Mutations in an antibody Fv against an anti-sigma factor

The target is an anti-sigma factor from Actinomycetota, or possibly one domain of it.

Target sequence: MISMVGAGSERDARASIELQPQDEAGNWPMQVLVRGLEPSRDRDDFYELWLTRDGRTIASCGRFIVAGGLTTVQLSVPYGLRRYDGWVVTRAGSDEILLTTS

Starting Fv, numbered sequentially along each chain (H: marks heavy-chain residues, L: light-chain residues, and target residues have no prefix): VH: EVQLQESGTELVKPGASVKISCKASGYTFTYYGMHWVKQRPEQGLEWIGYIWVLMGIIKYNEKFKVKATLTADQSSSTAYMQLNSLTSEDSAVYFCKRRPGTRSKIAYWGQGTTLTVSS VL: DIELTQSPSSLSASLGGKVTITCKASQDISYLNGWYQHKPGKGPRLLIHYTNKLAPGIPSRFRGSGSGRDYSFSISNLEGGDIATYYCLQEYYTSTFGGGTKLEIK

In silico complex, binder last:
């Protein structure tokens, strides 16, 4: 289980990532649990999970909409995860990192 | 506290280049975009572009795409803007800025760098 | 790109009076990111964010409103210190400033 904490102005936001075994098509399914982010206003107000390496984003893991309270998201990525050292969350239209693993 | 400290006033000749710096403190530099704005008294404020180190994003206003080059040094938390082939139209005050955060409703601006291009 | 058409380009008003400035977006936007005050020799000062929210330390005589493409900003009980140029700003994708409104007090 990978824990994420709020960065910058979202100090109370939290997320966790539970990786599942690689599926038969080579994807890495995962469940993302998120709390403390502002609820999305519409479908264009999405959040996005990213893989990072050496302090830079490398690949998107998918987009999600936040509702009030706890949000549960199922994502799946086709990447070799050993190549990456961190995770971050961003919000559409923003230039702020909202959650990070480190 | 968040602070943006720009380099000092520059007096340069036409045709030269200049590199303006913006040193950030009080926050994690790579987690936010750094924006640049040009101000001339009768032309108002013009957005030049931004650099967001962690996301690997550099975007320019099309008007400035040839004129300006944005870079950053993450180890010194410093953003740079280079202006090339200077003319009198480039004489202006240049600001770096950071957008308000999601919870913090404060925009942060550098003090401005006055560039004078004189023949 | 989204363009912001700000009106009027200049204003003259009396101390204690009220002025209203408008900002029209070239397409619908969810909100207007800010209204800024700019005085020579200083960095721009954020007055209103998120269409109608006062920035910290800004008095309630500054107000913002609007939705969609049409936004407005007003200053009541005008003071000499309000002499400045005012700008609307959107940052939905890239950033765009309105053309500015120069306020003079006679």
């Amino acid at each position: 289980m990978i824990s994420m904490v709020g960065a910058g102005s979202e100090r109370d936001a939290r997320a966790s990532i539970e990786l599942q075994p690689q599926d038969e098509a080579g994807n890495w399914p995962m469940q993302v649990l998120v709390r403390g982010l502002e609820p999305s206003r519409d479908r264009d107000d999405f959040y996005e999970l990213w893989l990072t390496r050496d302090g830079r984003t490398i690949a998107s893991c998918g987009r999600f909409i936040v509702a009030g309270g706890l949000t549960t998201v199922q994502l799946s990525v086709p990447y070799g995860l050993r190549r990456y050292d961190g995770w971050v969350v961003t919000r559409a239209g923003s230039d702020e990192i909202l959650l990070t693993t480190s | 506290e968040v602070q943006l400290q720009e380099s000092g006033t520059e007096l340069v000749k036409p045709g030269a280049s200049v590199k303006i710096s913006c040193k950030a403190s009080g926050y994690t530099f790579t987690y936010y975009g750094m924006h640049w704005v040009k101000q001339r008294p009768e032309q108002g404020l013009e957005w030049i572009g931004y650099i967001w180190v962690l996301m690997g994003i550099i975007k320019y206003n099309e008007k400035f795409k040839v004129k300006a080059t944005l870079t950053a040094d993450q180890s010194s938390s410093t953003a740079y803007m280079q202006l090339n082939s200077l003319t009198s139209e480039d004489s202006a005050v240049y600001f770096c800025k950071r957008r308000p955060g999601t919870r913090s409703k404060i925009a942060y601006w550098g003090q401005g760098t006055t560039l004078t291009v004189s023949s | 790109d989204i363009e912001l058409t700000q009106s009027p380009s200049s204003l003259s008003a009396s101390l204690g009076g009220k002025v209203t400035i408008t900002c029209k977006a070239s397409q619908d936007i969810s909100y207007l990111n800010g209204w800024y005050q700019h005085k020579p020799g200083k960095g721009p000062r954020l007055l209103i964010h998120y269409t109608n929210k006062l920035a910290p330390g800004i008095p309630s005589r500054f107000r913002g409103s609007g939705s969609g493409r049409d936004y407005s900003f007003s200053i009541s009980n005008l003071e000499g210190g309000d002499i400045a140029t005012y700008y609307c700003l959107q940052e939905y994708y890239t950033s765009t400033f309105g053309g500015g409104t120069k306020l003079e007090i006679k």

All structures and binding effects described here are predicted by computation, and none has been measured in a laboratory.

The first candidate, H:Y32F, is predicted to stabilize the complex relative to the starting design. In CDR-H1, the tyrosine lies against E96 and hydrogen-bonds to it. Phenylalanine gives up that bond, keeps the ring contact and also meets G8, suggesting that the ring matters more than its hydroxyl. This candidate becomes the reference, the best design so far, on which the next is built.

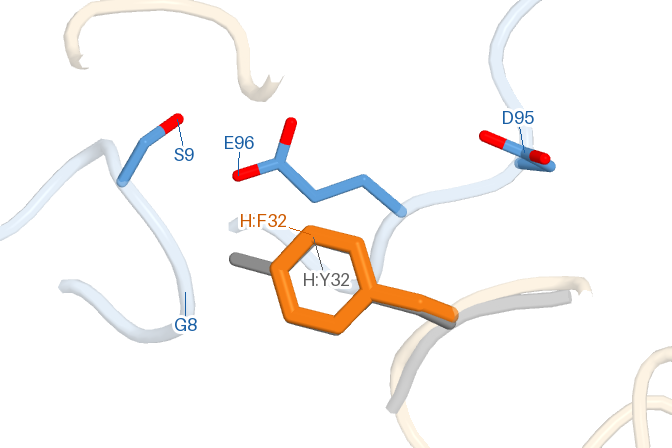
H:Y32F near G8, D95 and E96, with the old side chain in gray, the new one in orange and target residues in blue. In every panel, a dashed line is a polar contact in that particular model; only those that persist from model to model count as bonds in the text.

With H:G33Y + H:R103H, the prediction is a strongly destabilized complex. In the reference, H:G33 makes a backbone hydrogen bond with D95, while H:R103 in CDR-H3 forms a salt bridge with E10 and hydrogen-bonds to S9 and G36. The candidate cannot be placed reliably on the target, so its contacts are unknown. Tyrosine may crowd the D95 loop, and histidine is shorter than arginine and usually uncharged, but their effects cannot be separated. Neither is kept.

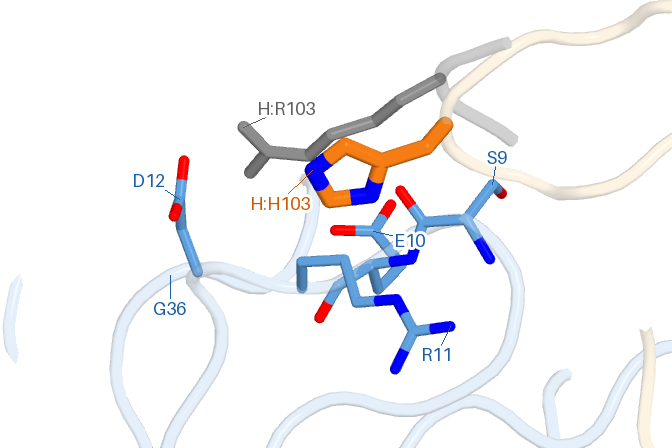
H:R103H laid onto the reference pose, near S9, E10 and G36.

H:L54M + H:G101S is predicted to stabilize the complex. In CDR-H2, methionine preserves leucine's contacts with V88 and I97 and its backbone pairing with T57, while adding contact with G55 and further hydrogen bonding to T57. Serine, like the glycine before it, only grazes S9 and E96, and nearby H:T102 loses contact with E38. The flexible methionine may fit this hydrophobic patch better, although the gain belongs to the pair. Both mutations enter the reference.

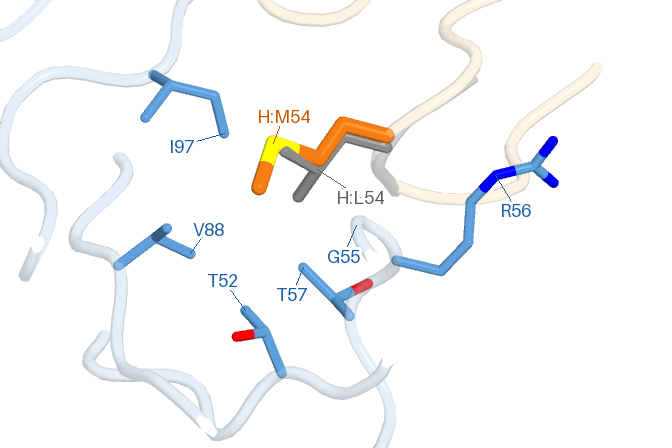
H:L54M with G55, T57, V88 and I97.

H:I57K leaves the predicted stability essentially unchanged. Neither isoleucine nor lysine at this CDR-H2 position holds a contact with the target, which probably explains why adding a charge matters so little. Elsewhere, L:Y31 loses its contact with R41. The reference stays as it is.

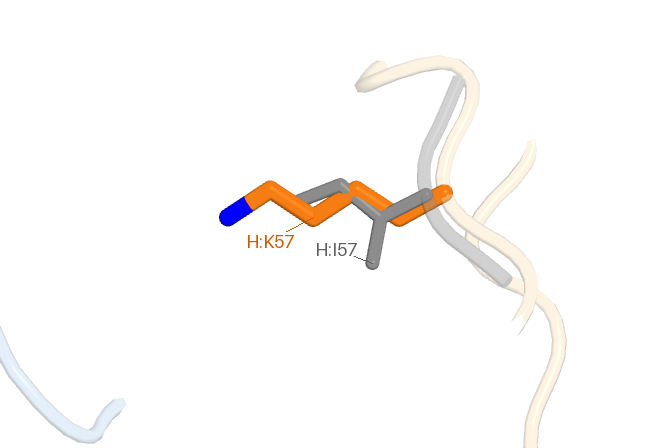
H:I57K, with no target residue close enough to draw.

Next comes H:V53T, which is predicted to destabilize the complex. The CDR-H2 valine brushes R56, whereas threonine makes no lasting contact and the antibody adopts a different pose. The two side chains are similar in shape, and so faint a lost contact does not explain the result. Valine stays.

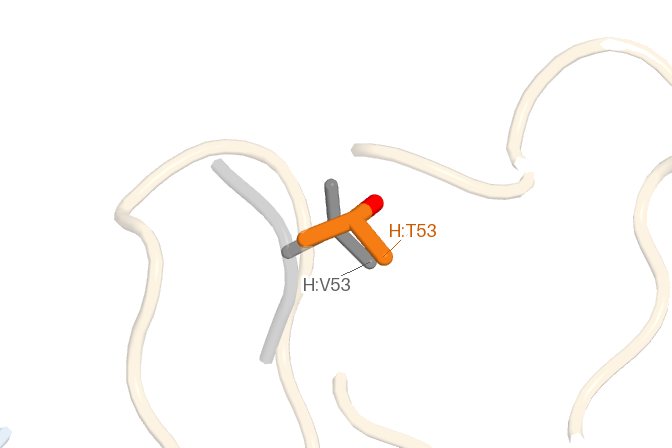
H:V53T, with the old binder laid onto the new pose and no target residue close enough to draw.

For H:S101H + L:Y93V, the model predicts a destabilized complex. Histidine engages the target more than serine does, lying against S9, E10, E96 and L98 and hydrogen-bonding to E96. In CDR-L3, however, valine loses the contact that the tyrosine ring makes with G93. That loss may outweigh the gains, or histidine may carry a cost of its own: more contacts need not mean a better fit. Both are discarded.

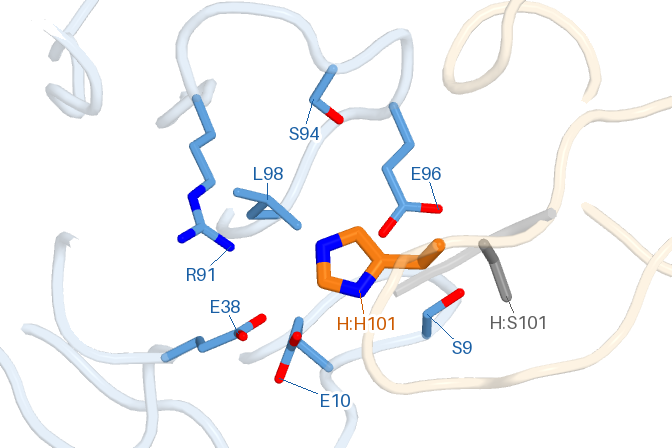
H:S101H among S9, E10, E96 and L98.

The pair H:I57K + L:S30R is predicted to stabilize the complex. The lysine again stays clear of the target. In CDR-L1, serine hardly reaches D42, but the long, positive arginine forms a salt bridge with it, despite the like charge of R41 nearby. Meanwhile, L:Y31 loses contact with R41, and the hydrogen bonds from L:Y50 to R41 and H:R99 to G93 disappear. Since H:I57K alone is neutral on the same reference, the arginine is the likely source of the gain. Both are carried forward.

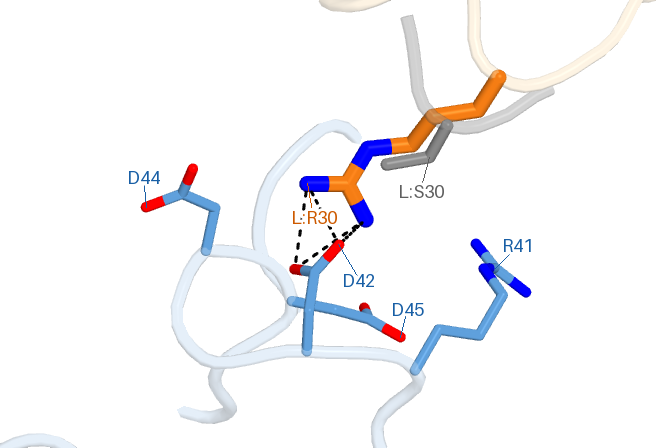
L:S30R beside R41, D42, D44 and D45.

Combining H:F32N + H:M54T is predicted to destabilize the complex. Asparagine only skims D95 and E96, where phenylalanine rests against G8 and E96. Threonine retains the backbone bonds to T57 and the contact with I97, but no longer reaches G55 or V88. Both mutations replace a large nonpolar side chain with a smaller polar one, and the lost packing plausibly outweighs the hydrogen bond and contact that L:Y50 makes with R41 here. The reference is retained.

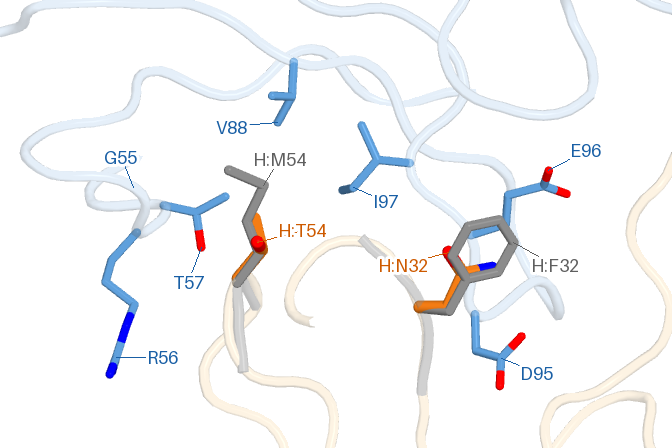
H:F32N + H:M54T with G55, T57, V88, D95, E96 and I97.

Predicted destabilization also follows from H:S101A + L:R30V. Alanine is as marginal against S9 and E96 as serine. Valine touches R41 and removes the close approach of like charges, but it cannot form the salt bridge with D42. That lost bridge is the more visible explanation, though a contribution from alanine cannot be excluded. Neither mutation is adopted.

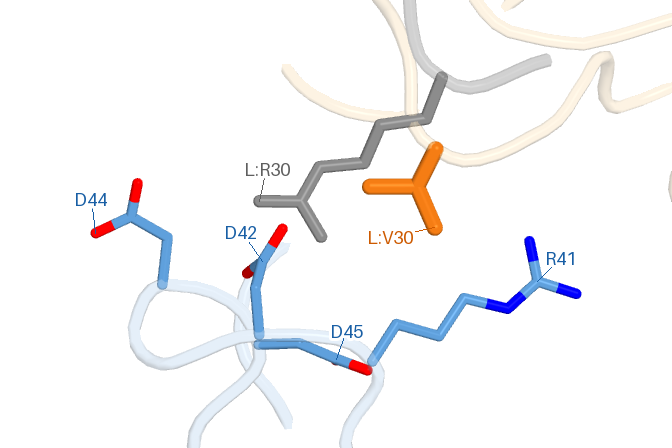
L:R30V next to R41 and D42.

H:M55Y is predicted to destabilize the complex severely. This CDR-H2 methionine nestles among W50, T57 and T90 on the target's strands and I97 on the adjoining loop. With tyrosine, the model finds no trustworthy binding pose. A broad, rigid ring probably cannot occupy a space that suits a slim, flexible side chain. Methionine remains.

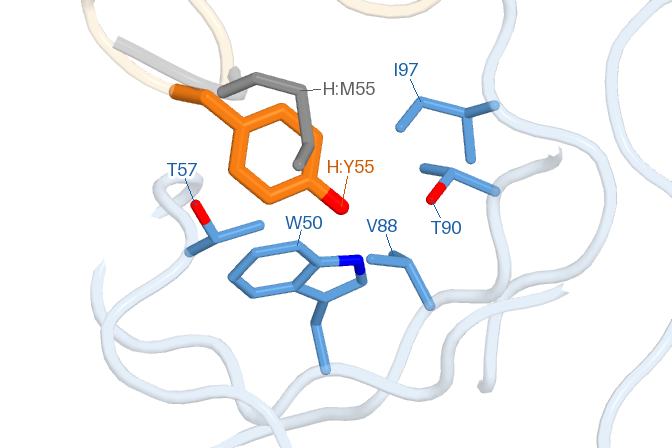
H:M55Y laid onto the reference pose, with W50, T57, T90 and I97.

Little changes in predicted stability with H:F32Y + H:R103S. The restored tyrosine touches E96 but not G8. Serine still lies against S9 and E10, without arginine's hydrogen bond to S9 or salt bridge with E10. Elsewhere, L:Y50 gains a hydrogen bond to R41 and L:Y92 meets A92. The E10 salt bridge thus appears dispensable in this combination, perhaps because it is exposed to water or because the light-chain contacts compensate. The reference is unchanged.

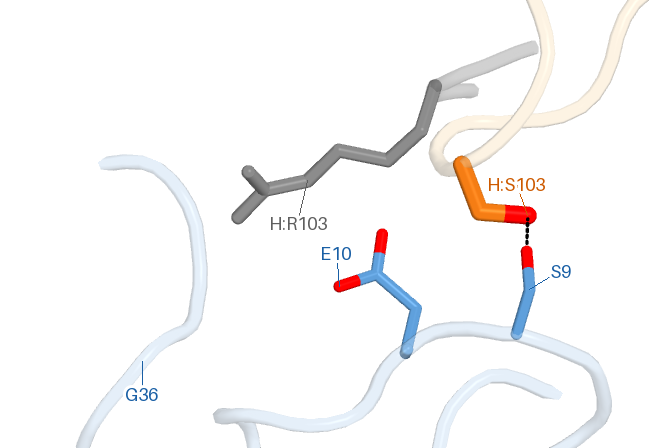
H:R103S near S9, E10 and G36.

Introducing H:R99Y is predicted to destabilize the complex. In the reference, this CDR-H3 arginine forms a salt bridge with D95. Tyrosine lies against S94 and D95 and hydrogen-bonds to the G93 backbone, but offers no positive charge. H:Y50 gains contact with D95 and H:K105 pairs with E38, while H:R103 loses packing against E10. The additions do not make up the difference, suggesting that D95 favors a charged partner here. Arginine is kept.

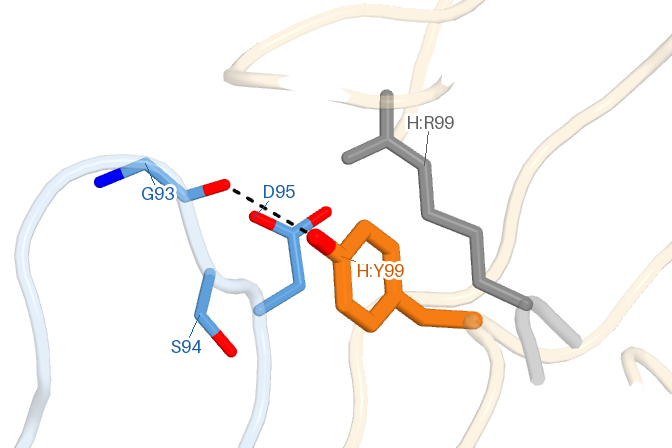
H:R99Y with G93, S94 and D95.

H:M54L + L:R30S restores two starting residues and is predicted to destabilize the complex sharply. Leucine keeps V88, I97 and the backbone pairing with T57, but loses G55 and the additional T57 bond. Serine gives up the D42 salt bridge and makes no stable contact. R56 also loses its contact with H:V53 and its hydrogen bond with the framework residue H:Q74. The drop supports the combined value of the methionine and arginine without apportioning it, and both stay.

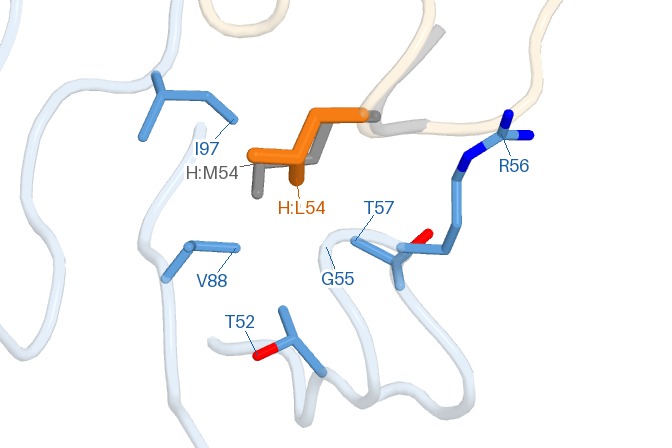
H:M54L with G55, R56, T57, V88 and I97.

A large destabilization of the complex is predicted for H:G33Q. Glutamine preserves glycine's backbone hydrogen bond with D95 and adds side-chain contact with it, and L:Y50 gains a bond to R41. However, H:H35 loses its hydrogen bond to D95. Glycine probably leaves the room that D95 needs to settle against this histidine, an explanation that would also fit the earlier candidate containing H:G33Y. Glycine is retained.

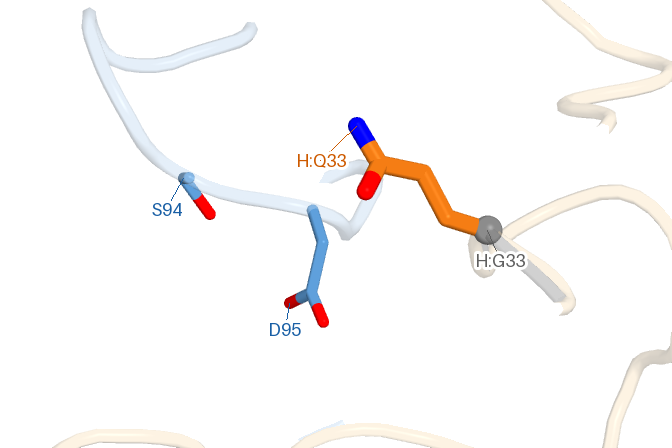
H:G33Q beside S94 and D95.

Together, H:Y31L + L:R30F are predicted to destabilize the complex heavily. In CDR-H1, tyrosine spans A7, I97 and T100, whereas leucine keeps only the contact and backbone bond with I97. Phenylalanine makes just a glancing contact with D42 in place of the salt bridge. H:V53 also loses R56, although H:R99 regains its bond to G93. Reduced packing and the lost charge pair may both contribute, and neither mutation is carried forward.

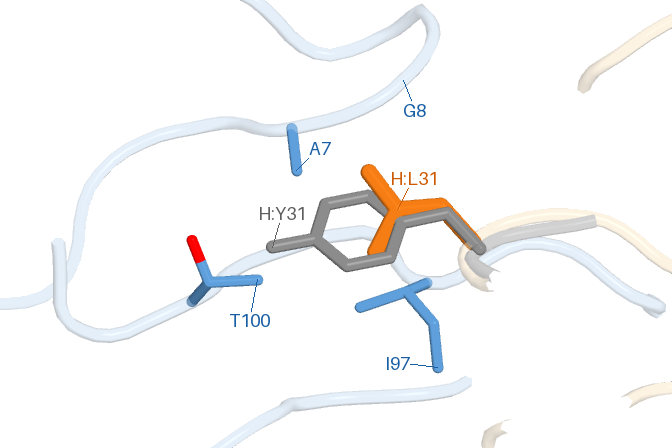
H:Y31L near A7, I97 and T100.

H:Y31F + H:V53S has no appreciable effect on predicted stability. Phenylalanine reproduces the tyrosine's contacts with A7, I97 and T100, suggesting that the hydroxyl is unnecessary. Serine trades valine's packing against R56 for a hydrogen bond involving the backbone, so polarity alone seems not to explain the earlier H:V53T result. Around them, H:M54 meets R56, H:M55 loses I97, H:Q74 switches its bond from R56 to the G55 backbone, and H:R99 bonds to G93. The reference stands.

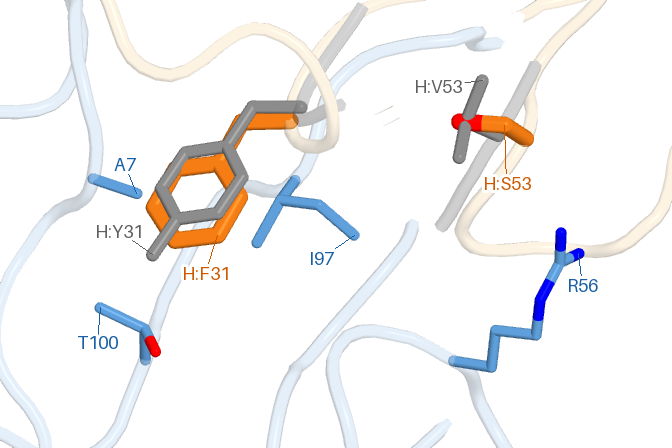
H:Y31F + H:V53S with A7, R56, I97 and T100.

The best design overall carries H:Y32F + H:L54M + H:I57K + H:G101S + L:S30R. It is predicted to form a much more stable complex than the starting Fv, and its interface is modelled with confidence.

Final sequence: VH: EVQLQESGTELVKPGASVKISCKASGYTFTYFGMHWVKQRPEQGLEWIGYIWVMMGKIKYNEKFKVKATLTADQSSSTAYMQLNSLTSEDSAVYFCKRRPSTRSKIAYWGQGTTLTVSS VL: DIELTQSPSSLSASLGGKVTITCKASQDIRYLNGWYQHKPGKGPRLLIHYTNKLAPGIPSRFRGSGSGRDYSFSISNLEGGDIATYYCLQEYYTSTFGGGTKLEIK

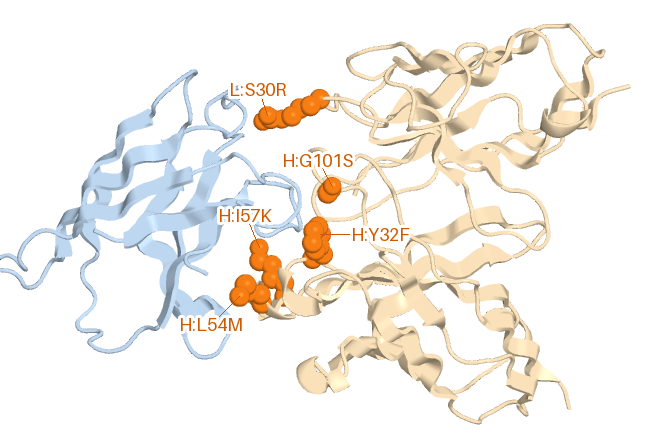
The whole final complex, with the target in pale blue, the binder in pale orange and side chains that differ from the start as orange spheres.

The predictions favor a binder that closely surrounds the target's D95, E96 and I97 loop. D95 is best served by glycine at H:33, a hydrogen bond from H:H35 and a positive partner in H:R99. Aromatic rings suit H:31, against A7, I97 and T100, and H:32, against G8 and E96. H:W52 lies along the loop and H:T102 hydrogen-bonds to E96, although neither is tested by mutation.

On the neighboring hydrophobic surface, the predictions favor flexible, nonpolar methionines at H:54 and H:55, covering W50, V88, T90 and I97, with backbone pairing from H:54 to T57. At the light-chain edge, they favor arginine at L:30 to reach D42. H:57 tolerates a charge, and H:103 may do without one.

The changes to avoid are added bulk at H:33, a tyrosine ring at H:55, threonine at H:53 and loss of the charge at H:99. Smaller side chains at H:31, H:32, H:54 or L:93, and uncharged ones at L:30, also call for caution, though that evidence comes from paired mutations. Throughout, the predictions favor preserving the close fit and charge pairing at D95 over simply adding contacts.